A binder for this target, a VOC domain-containing protein, faces a mixed surface where a helix lies beside beta strands. Nonpolar patches sit among charged side chains and backbone groups, and any polar atom stripped of water needs a new partner.

The target sequence is MTSELEHGNLTVTDPDATAAWLTQVFEWQVRWSGPALGGGYTVHVGNGSDYLALYRPAEPLRSGNDSYTQLGGLNHIGIRVDDLDATEARVRTAGFAPHSHADYEPGKRFYFHDADGVEFEVVAYDD

The starting design, a helical minibinder of 93 residues, is SKEKDLEKIKEIAKEALEELREEKGDKVTANDLFVAALNKGAEEGESLMFFSLLRKVFDKIEAELGDPHKKFSIEKLREAAERAVDEAIKEAQ

The two are predicted to dock like this:
């Protein structure tokens, strides 16, 4: 018996829009959408066994801020891809700006922020 | 334009319903259709305007049919989707 990271849950302004660009960039698929407990709306998007739950609460949203200095803050979501350059091109087509390119074990990577300020790290490992 | 995107939504919904019939049979949900349509639009590279309009169309379907997780016949969903798109086009004019 093993444990795996099964999903992450994050608040976004528009779960449909976020799911759409995640599908376009990472070739993921939406798996489900519907009402969330306590009101609001959720979309589940992933590539198979694991996924992101994109959540829009019924309440007004507040701007997220300085996760790197906030207890419990989520700093970024890492996504492993097979073709870093192709993924980077799709990130740019989605309207985001790749940055902080680096090359150190176990591979090459870059970062970007989406429209809600969620930070993603895209990494490709050497085989 | 809005009208072009709404016509595309109409076509995507028709395609999605045929695929859903093959995958899930003659009774499916509005959520099944929404998920399929969202995935198809994303795979085809549609704009943010397309997805905003898709949500509006599905809000209209839910207003007509209720619970998006309740099963309806393919034909009932097709008819509701066509009415929702036609209404949205009228509002855009």
């Amino acid at each position: 018996m093993t444990s795996e990271l099964e999903h992450g849950n994050l608040t976004v302004t528009d779960p449909d829009a976020t799911a759409a660009w995640l599908t376009q960039v990472f070739e993921w698929q939406v798996r489900w959408s519907g009402p969330a407990l306590g009101g609001g709306y959720t979309v589940h998007v992933g590539n198979g066994s694991d996924y992101l739950a994109l959540y829009r609460p019924a309440e007004p949203l507040r701007s997220g801020n300085d996760s790197y200095t906030q207890l419990g803050g989520l700093n970024h979501i890492g996504i492993r891809v097979d073709d870093l350059d192709a993924t980077e091109a799709r990130v740019r087509t989605a309207g985001f700006a790749p940055h902080s390119h680096a090359d150190y074990e176990p591979g090459k990577r870059f970062y970007f922020h989406d429209a809600d300020g969620v930070e993603f790290e895209v990494v490709a490992y050497d085989d | 334009s809005k009208e072009k995107d709404l016509e595309k939504i109409k076509e995507i919904a028709k395609e999605a319903l045929e695929e859903l019939r093959e995958e899930k049979g003659d009774k499916v949900t509005a959520n099944d259709l929404f998920v399929a349509a969202l995935n198809k639009g994303a795979e085809e590279g549609e704009s943010l305007m397309f997805f905003s309009l898709l949500r509006k169309v599905f809000d209209k379907i839910e207003a007509e049919l209720g619970d998006p997780h309740k099963k309806f016949s393919i034909e009932k969903l097709r008819e509701a989707a066509e009415r929702a798109v036609d209404e949205a086009i009228k509002e855009a004019q």

Nothing here is measured: structures and outcomes alike are computational predictions. Every edit is to the binder, and each candidate is compared with the reference, the best design so far. The first reference is the starting design, which has no reliably predicted position on the target.

What is the verdict on Leu38→Arg + Ala42→Leu + Arg55→Leu: a help, a hindrance or neither?

Result: A predicted hindrance. The edits add charge and bulk to helix 2 and remove a charge from helix 3. Neither design docks convincingly, so contacts cannot explain the difference.

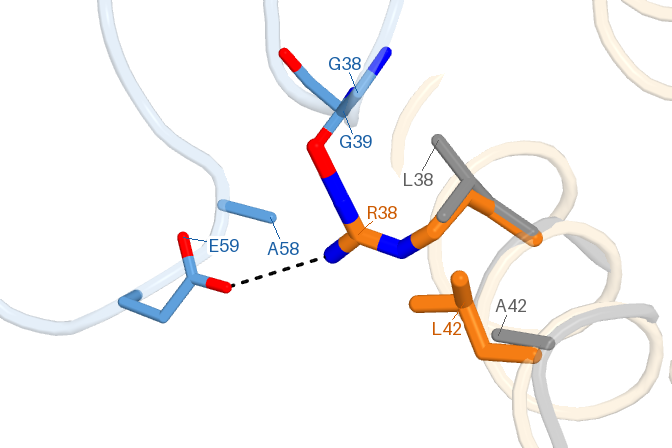
Leu38→Arg + Ala42→Leu near target Gly38, Gly39, Ala58 and Glu59, with the old binder laid onto the new pose, old side chains gray, new ones orange and target residues blue. These views use one predicted model apiece and draw its polar contacts as dashes; the text goes by what most predictions agree on, which may be fewer bonds.

Does Leu38→Lys + Leu48→His reduce the binder's hold on the target?

Result: Yes, the predicted hold is reduced. Leucines in helices 2 and 3 give way to more polar side chains, and the binder's placement stays uncertain.

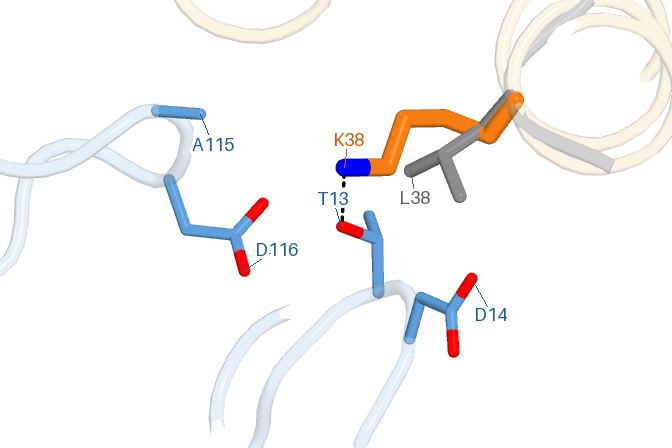
Leu38→Lys near target Thr13, Asp14, Ala115 and Asp116, with the old binder laid onto the new pose.

How does Asn31→Ile affect complex formation?

Result: Complex formation is predicted to be disfavoured. Helix 2 trades a hydrogen-bonding amide for a branched hydrocarbon, with no dependable contacts before or after to show why that matters.

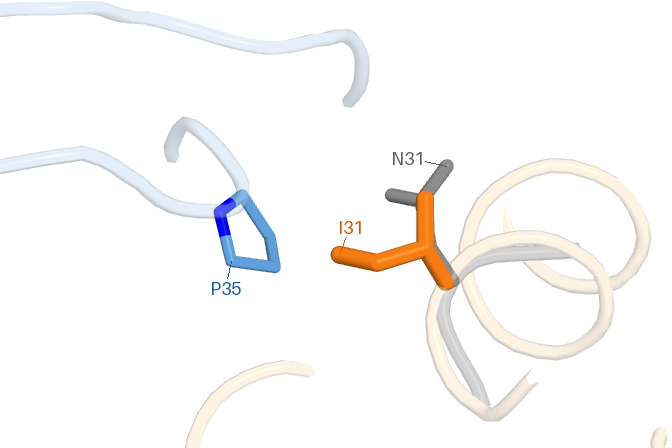
Asn31→Ile near target Pro35, with the old binder laid onto the new pose.

Is Leu38→Phe a help, a hindrance or neither?

Result: A large predicted help, and this candidate becomes the reference. The binder now has a well-defined place, with Phe38 of helix 2 resting against target Asp16, Ala19, Ala20 and Val30. The small alanines probably leave room for a flat ring to cover more nonpolar surface than leucine can, spanning the target's helix and strand.

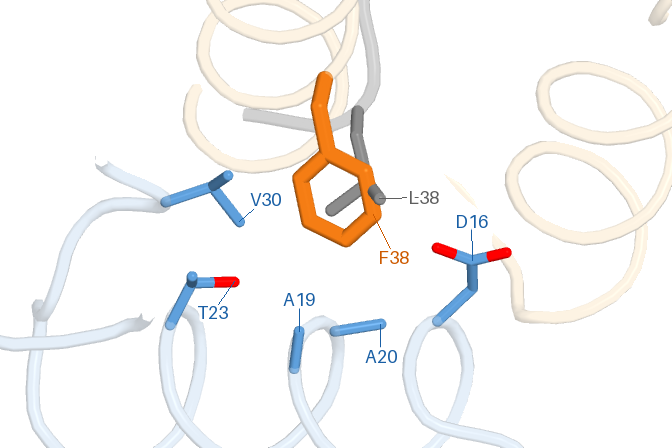
Leu38→Phe with target Asp16, Ala19, Ala20, Thr23 and Val30.

Does Lys24→Gln + Phe34→Tyr + Phe38→Ile loosen the hold?

Result: Yes, the predicted hold is far weaker, and the docking becomes uncertain. In the reference, Lys24 of helix 1 has no lasting target contact, while Phe34 of helix 2 leans on target Ser33. Losing the ring at 38 is a plausible cause, though the new hydroxyl at 34 may contribute.

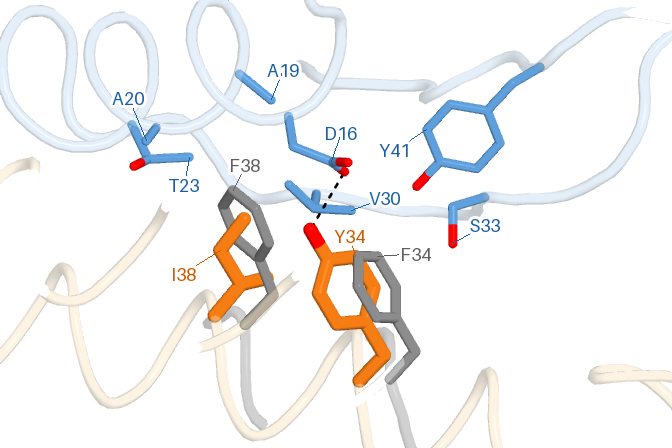
Phe38→Ile + Phe34→Tyr with target Asp16, Ala19, Ala20, Val30, Ser33 and Tyr41.

What does Glu22→Lys + Glu62→Ser do to complex formation?

Result: Complex formation is predicted to be favoured, and both edits enter the reference. Neither position, in helices 1 and 3 respectively, touches the target consistently before or after, so contacts do not explain the gain. Shedding negative charge might suit this acidic target.

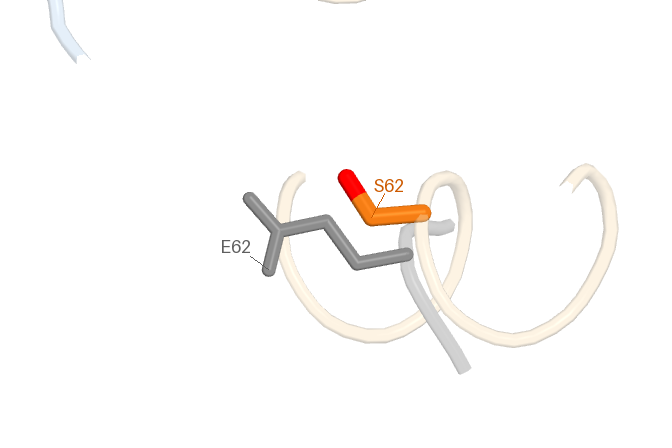
Glu62→Ser, with no target residue close enough to draw.

What is the verdict on Phe34→Val + Arg55→Met?

Result: A large predicted hindrance, leaving no trustworthy placement. In the reference, Arg55 of helix 3 forms a salt bridge with target Asp16, lies against Tyr41 and hydrogen-bonds to Ser33. Methionine is long but uncharged, and valine offers target Ser33 less surface than Phe34 does. Either loss could matter.

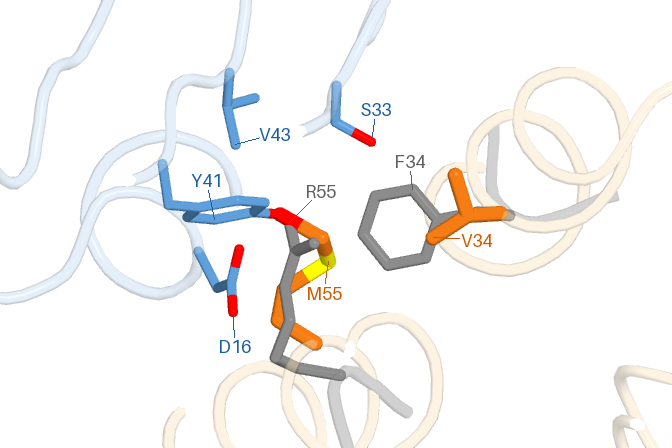
Arg55→Met + Phe34→Val with target Asp16, Ser33, Tyr41 and Val43.

Does Phe38→Val + Arg55→Asp reduce the hold?

Result: Yes, the predicted hold drops sharply, and the binder no longer settles on the site. Valine is probably too short to replace the ring, while aspartate would face target Asp16 with a like charge.

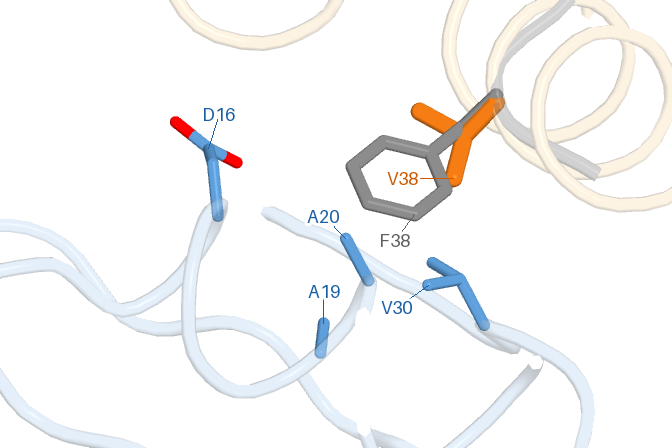
Phe38→Val with target Asp16, Ala19, Ala20 and Val30, the candidate laid onto the reference pose.

How does complex formation fare with Phe38→Tyr?

Result: It is predicted to be disfavoured. Tyr38 keeps the ring's contacts and adds hydrogen bonds to the backbone of target Asp16 and Ala20. A backbone hydrogen bond to target Gln24 also shifts from binder Glu46 to Ala42. The new bonds may not repay the cost of taking a hydroxyl out of water and fitting it into a largely nonpolar patch.

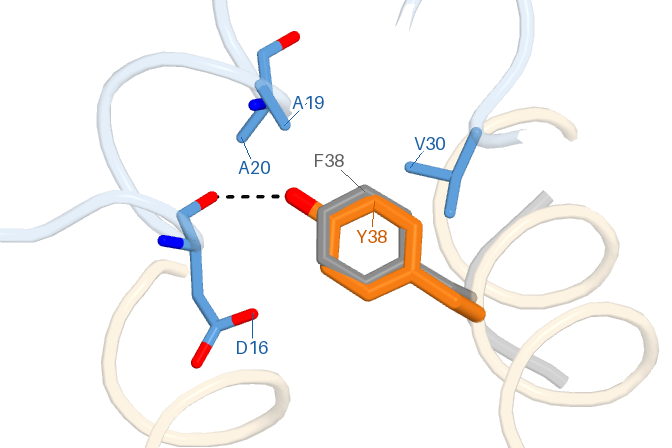
Phe38→Tyr with target Asp16, Ala19, Ala20 and Val30.

Is Arg55→Val a help, a hindrance or neither?

Result: A large predicted hindrance, and this edit alone unsettles the docking. Valine has neither the charge to pair with target Asp16 nor arginine's reach toward Tyr41 and Ser33. Losing Arg55 may therefore be enough to explain the other candidates that replace it at this interface.

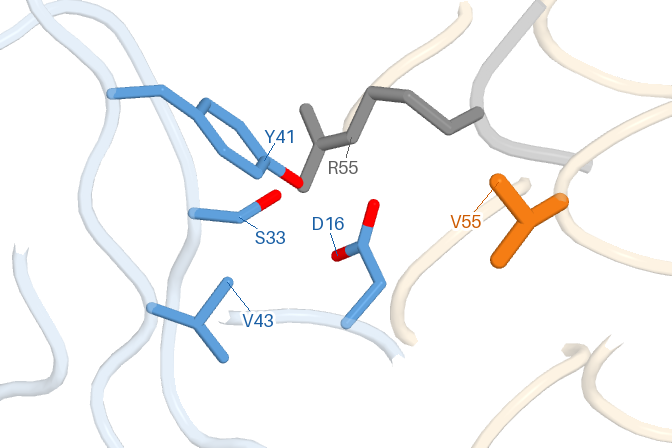
Arg55→Val with target Asp16, Ser33, Tyr41 and Val43.

Does Phe34→Leu + Phe38→Tyr + Arg55→Ile weaken the hold?

Result: Yes, the predicted hold is much weaker, with no clear binding arrangement. Tyr38 alone preserves the docking, so suspicion falls on the lost salt bridge to target Asp16. The part played by Leu34 cannot be separated out.

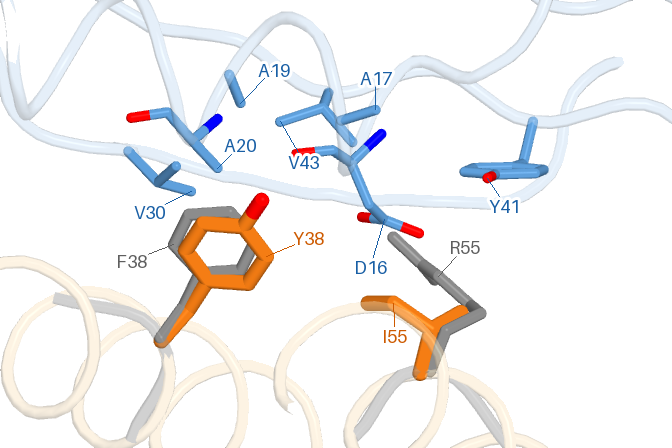
Phe38→Tyr + Arg55→Ile with target Asp16, Ala17, Ala19, Ala20, Val30 and Tyr41, the candidate laid onto the reference pose.

What happens to complex formation with Phe38→Val + Asn39→Gln?

Result: It is predicted to be strongly disfavoured, and the placement becomes unreliable. In the reference, Asn39 of helix 2 touches target Gln29 and Val30 and hydrogen-bonds to the Val30 backbone. The longer glutamine might misplace that amide, but removing the Phe38 ring could suffice.

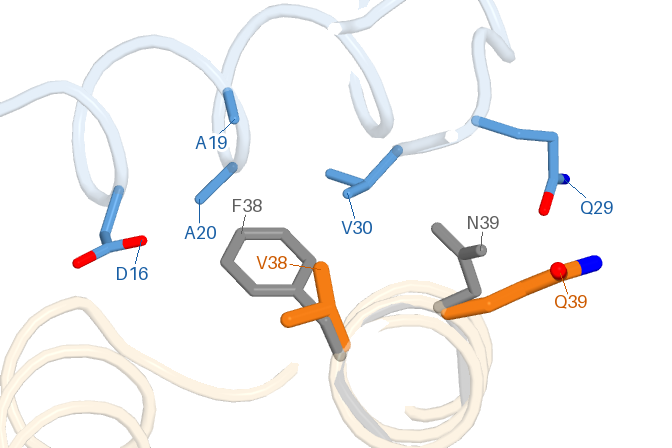
Phe38→Val + Asn39→Gln with target Asp16, Ala19, Ala20, Gln29 and Val30, the candidate laid onto the reference pose.

What is the verdict on Phe38→Asn + Asn39→Asp + Ala42→Tyr?

Result: A large predicted hindrance, again without convincing docking. A small polar group replaces the ring, and position 39 loses its side-chain hydrogen-bond donor. Tyrosine may also crowd the spot where Ala42 only grazes target Thr23 and Gln24. No single edit can be blamed.

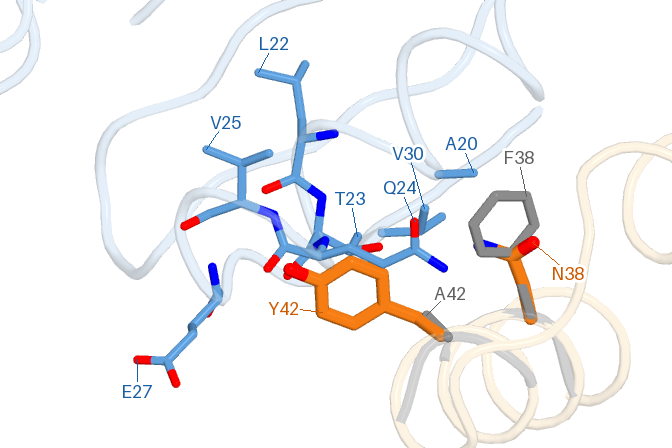
Phe38→Asn + Ala42→Tyr with target Ala20, Thr23, Gln24 and Val30, the candidate laid onto the reference pose.

Does Asn31→Asp + Met49→Ala + Ser62→Tyr reduce the hold?

Result: No, the predicted hold becomes firmer, and all three edits enter the reference. Like Asn31, Asp31 hydrogen-bonds to the backbone of target Ser33, but it also nestles against that serine and bonds to its side chain, while Arg55 gives up its own bond there. A carboxylate is well suited to accepting from both an NH and a hydroxyl. In helix 3, Tyr62 newly brushes target Ser33, and position 49 still has no regular contact. Asp31 is a plausible contributor, but its effect is not isolated.

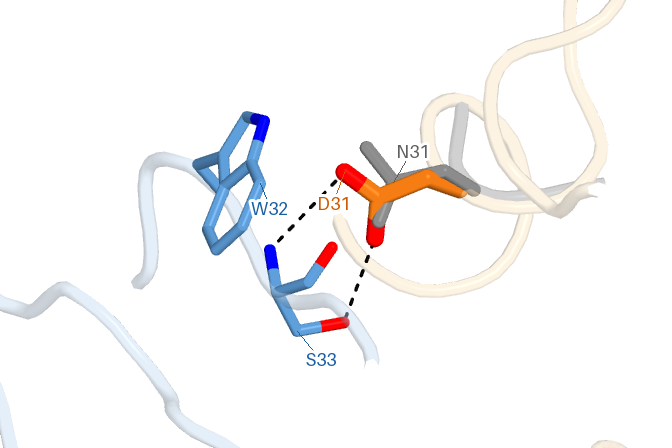
Asn31→Asp with target Trp32 and Ser33.

How does Lys8→Arg + Glu46→Met + Leu48→Ile affect complex formation?

Result: Complex formation is predicted to be strongly disfavoured. Leu48's packing against target Ala17 gives way to glancing contacts with Ala17, Ala20 and Trp21. Loop residue 46 goes from skimming target Gln24 to bonding with it through its own backbone, and the hydrogen bond to the target Ser33 side chain passes from Asp31 back to Arg55. Position 8, in helix 1, has no steady contact either way. The interface seems to shift, but the cause is unclear.

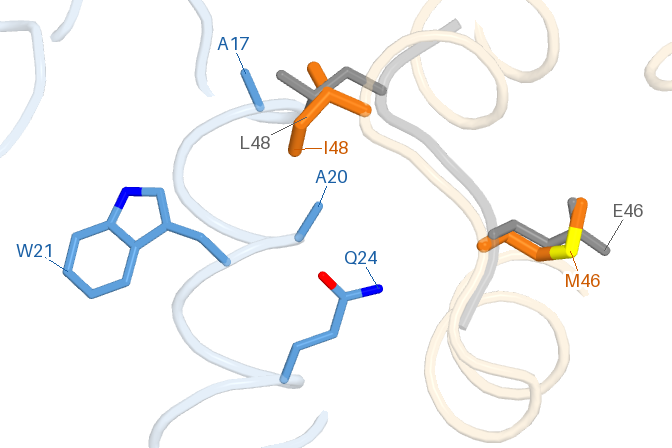
Leu48→Ile + Glu46→Met with target Ala17, Ala20, Trp21 and Gln24.

Is Leu48→Ile by itself a help, a hindrance or neither?

Result: Neither, really, as predicted, so the reference stands. Isoleucine sits against target Ala17 as leucine does, suggesting that either nonpolar shape serves. This edit alone does not account for the preceding drop.

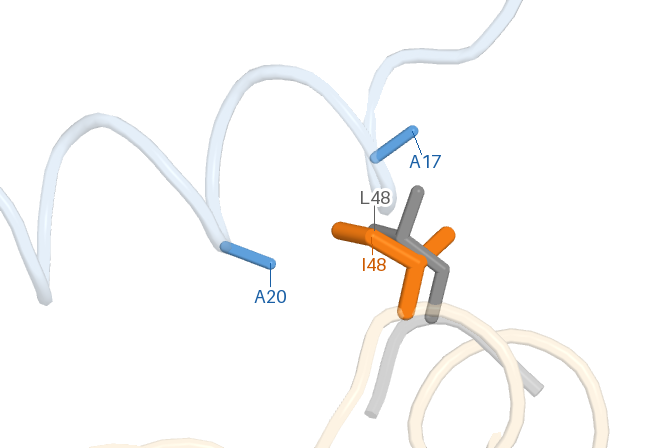
Leu48→Ile with target Ala17 and Ala20.

Does Glu46→Met + Ser47→Pro + Ala92→Leu loosen the hold?

Result: No, the predicted hold is about the same, and the reference stays. Met46 again makes a backbone hydrogen bond to target Gln24, while positions 47 in the loop and 92 in helix 4 have no lasting contact before or after. With Met46 tolerated here, the earlier drop may stem from Arg8 or from that particular combination.

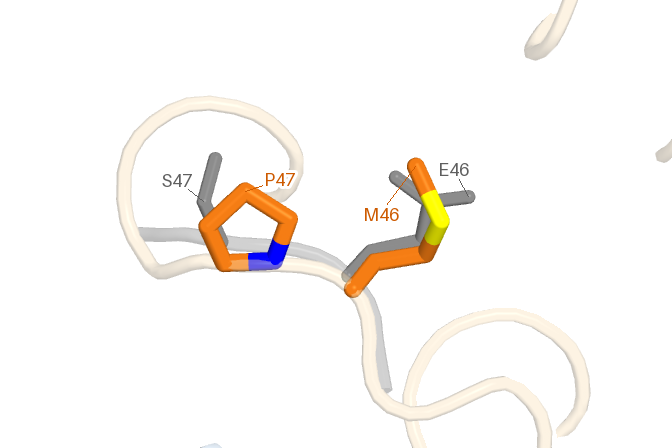
Glu46→Met + Ser47→Pro, with no target residue close enough to draw.

The best design overall carries Glu22→Lys + Asn31→Asp + Leu38→Phe + Met49→Ala + Glu62→Tyr relative to the start. It is predicted to bind far better, through a well-defined interface.

Its sequence is SKEKDLEKIKEIAKEALEELRKEKGDKVTADDLFVAAFNKGAEEGESLAFFSLLRKVFDKIYAELGDPHKKFSIEKLREAAERAVDEAIKEAQ

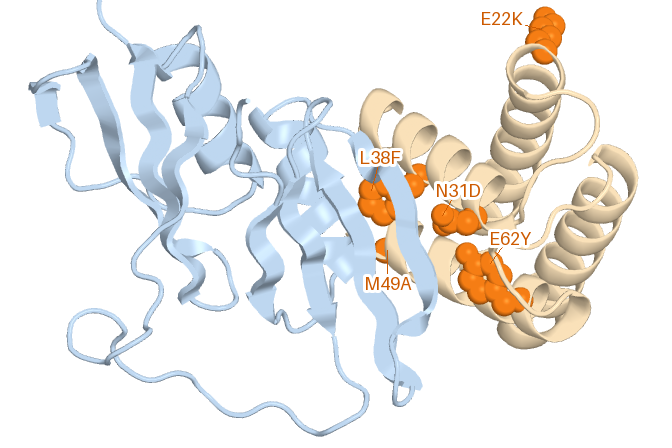
The whole final complex, with the target pale blue, the binder pale orange and side chains that differ from the start as orange spheres.

What does this target want from a binder?

The predictions favour two anchors above all: phenylalanine at binder position 38, covering target Asp16, Ala19, Ala20 and Val30, and a long, positive arginine at 55, pairing with target Asp16 beside Tyr41.

Along the target's strands, the favoured design uses short polar side chains for hydrogen bonds, Asp31 to target Ser33 and Asn39 to the target Val30 backbone. Binder Phe34 adds packing against Ser33, and Val35 against Val30, Arg31 and Trp32. From a binder loop, Pro68 meets target Pro35, while His69 lies on Trp32 and bonds to the Ser33 backbone. On the target's helix, binder Phe51 covers Ala20, and either leucine or isoleucine at 48 suits Ala17. Apart from position 48, these supporting residues are never varied singly in the docked design, so their requirements are less certain.

The predictions argue against smaller or polar side chains at 38, even a tyrosine that adds hydrogen bonds, and against uncharged or acidic replacements for Arg55.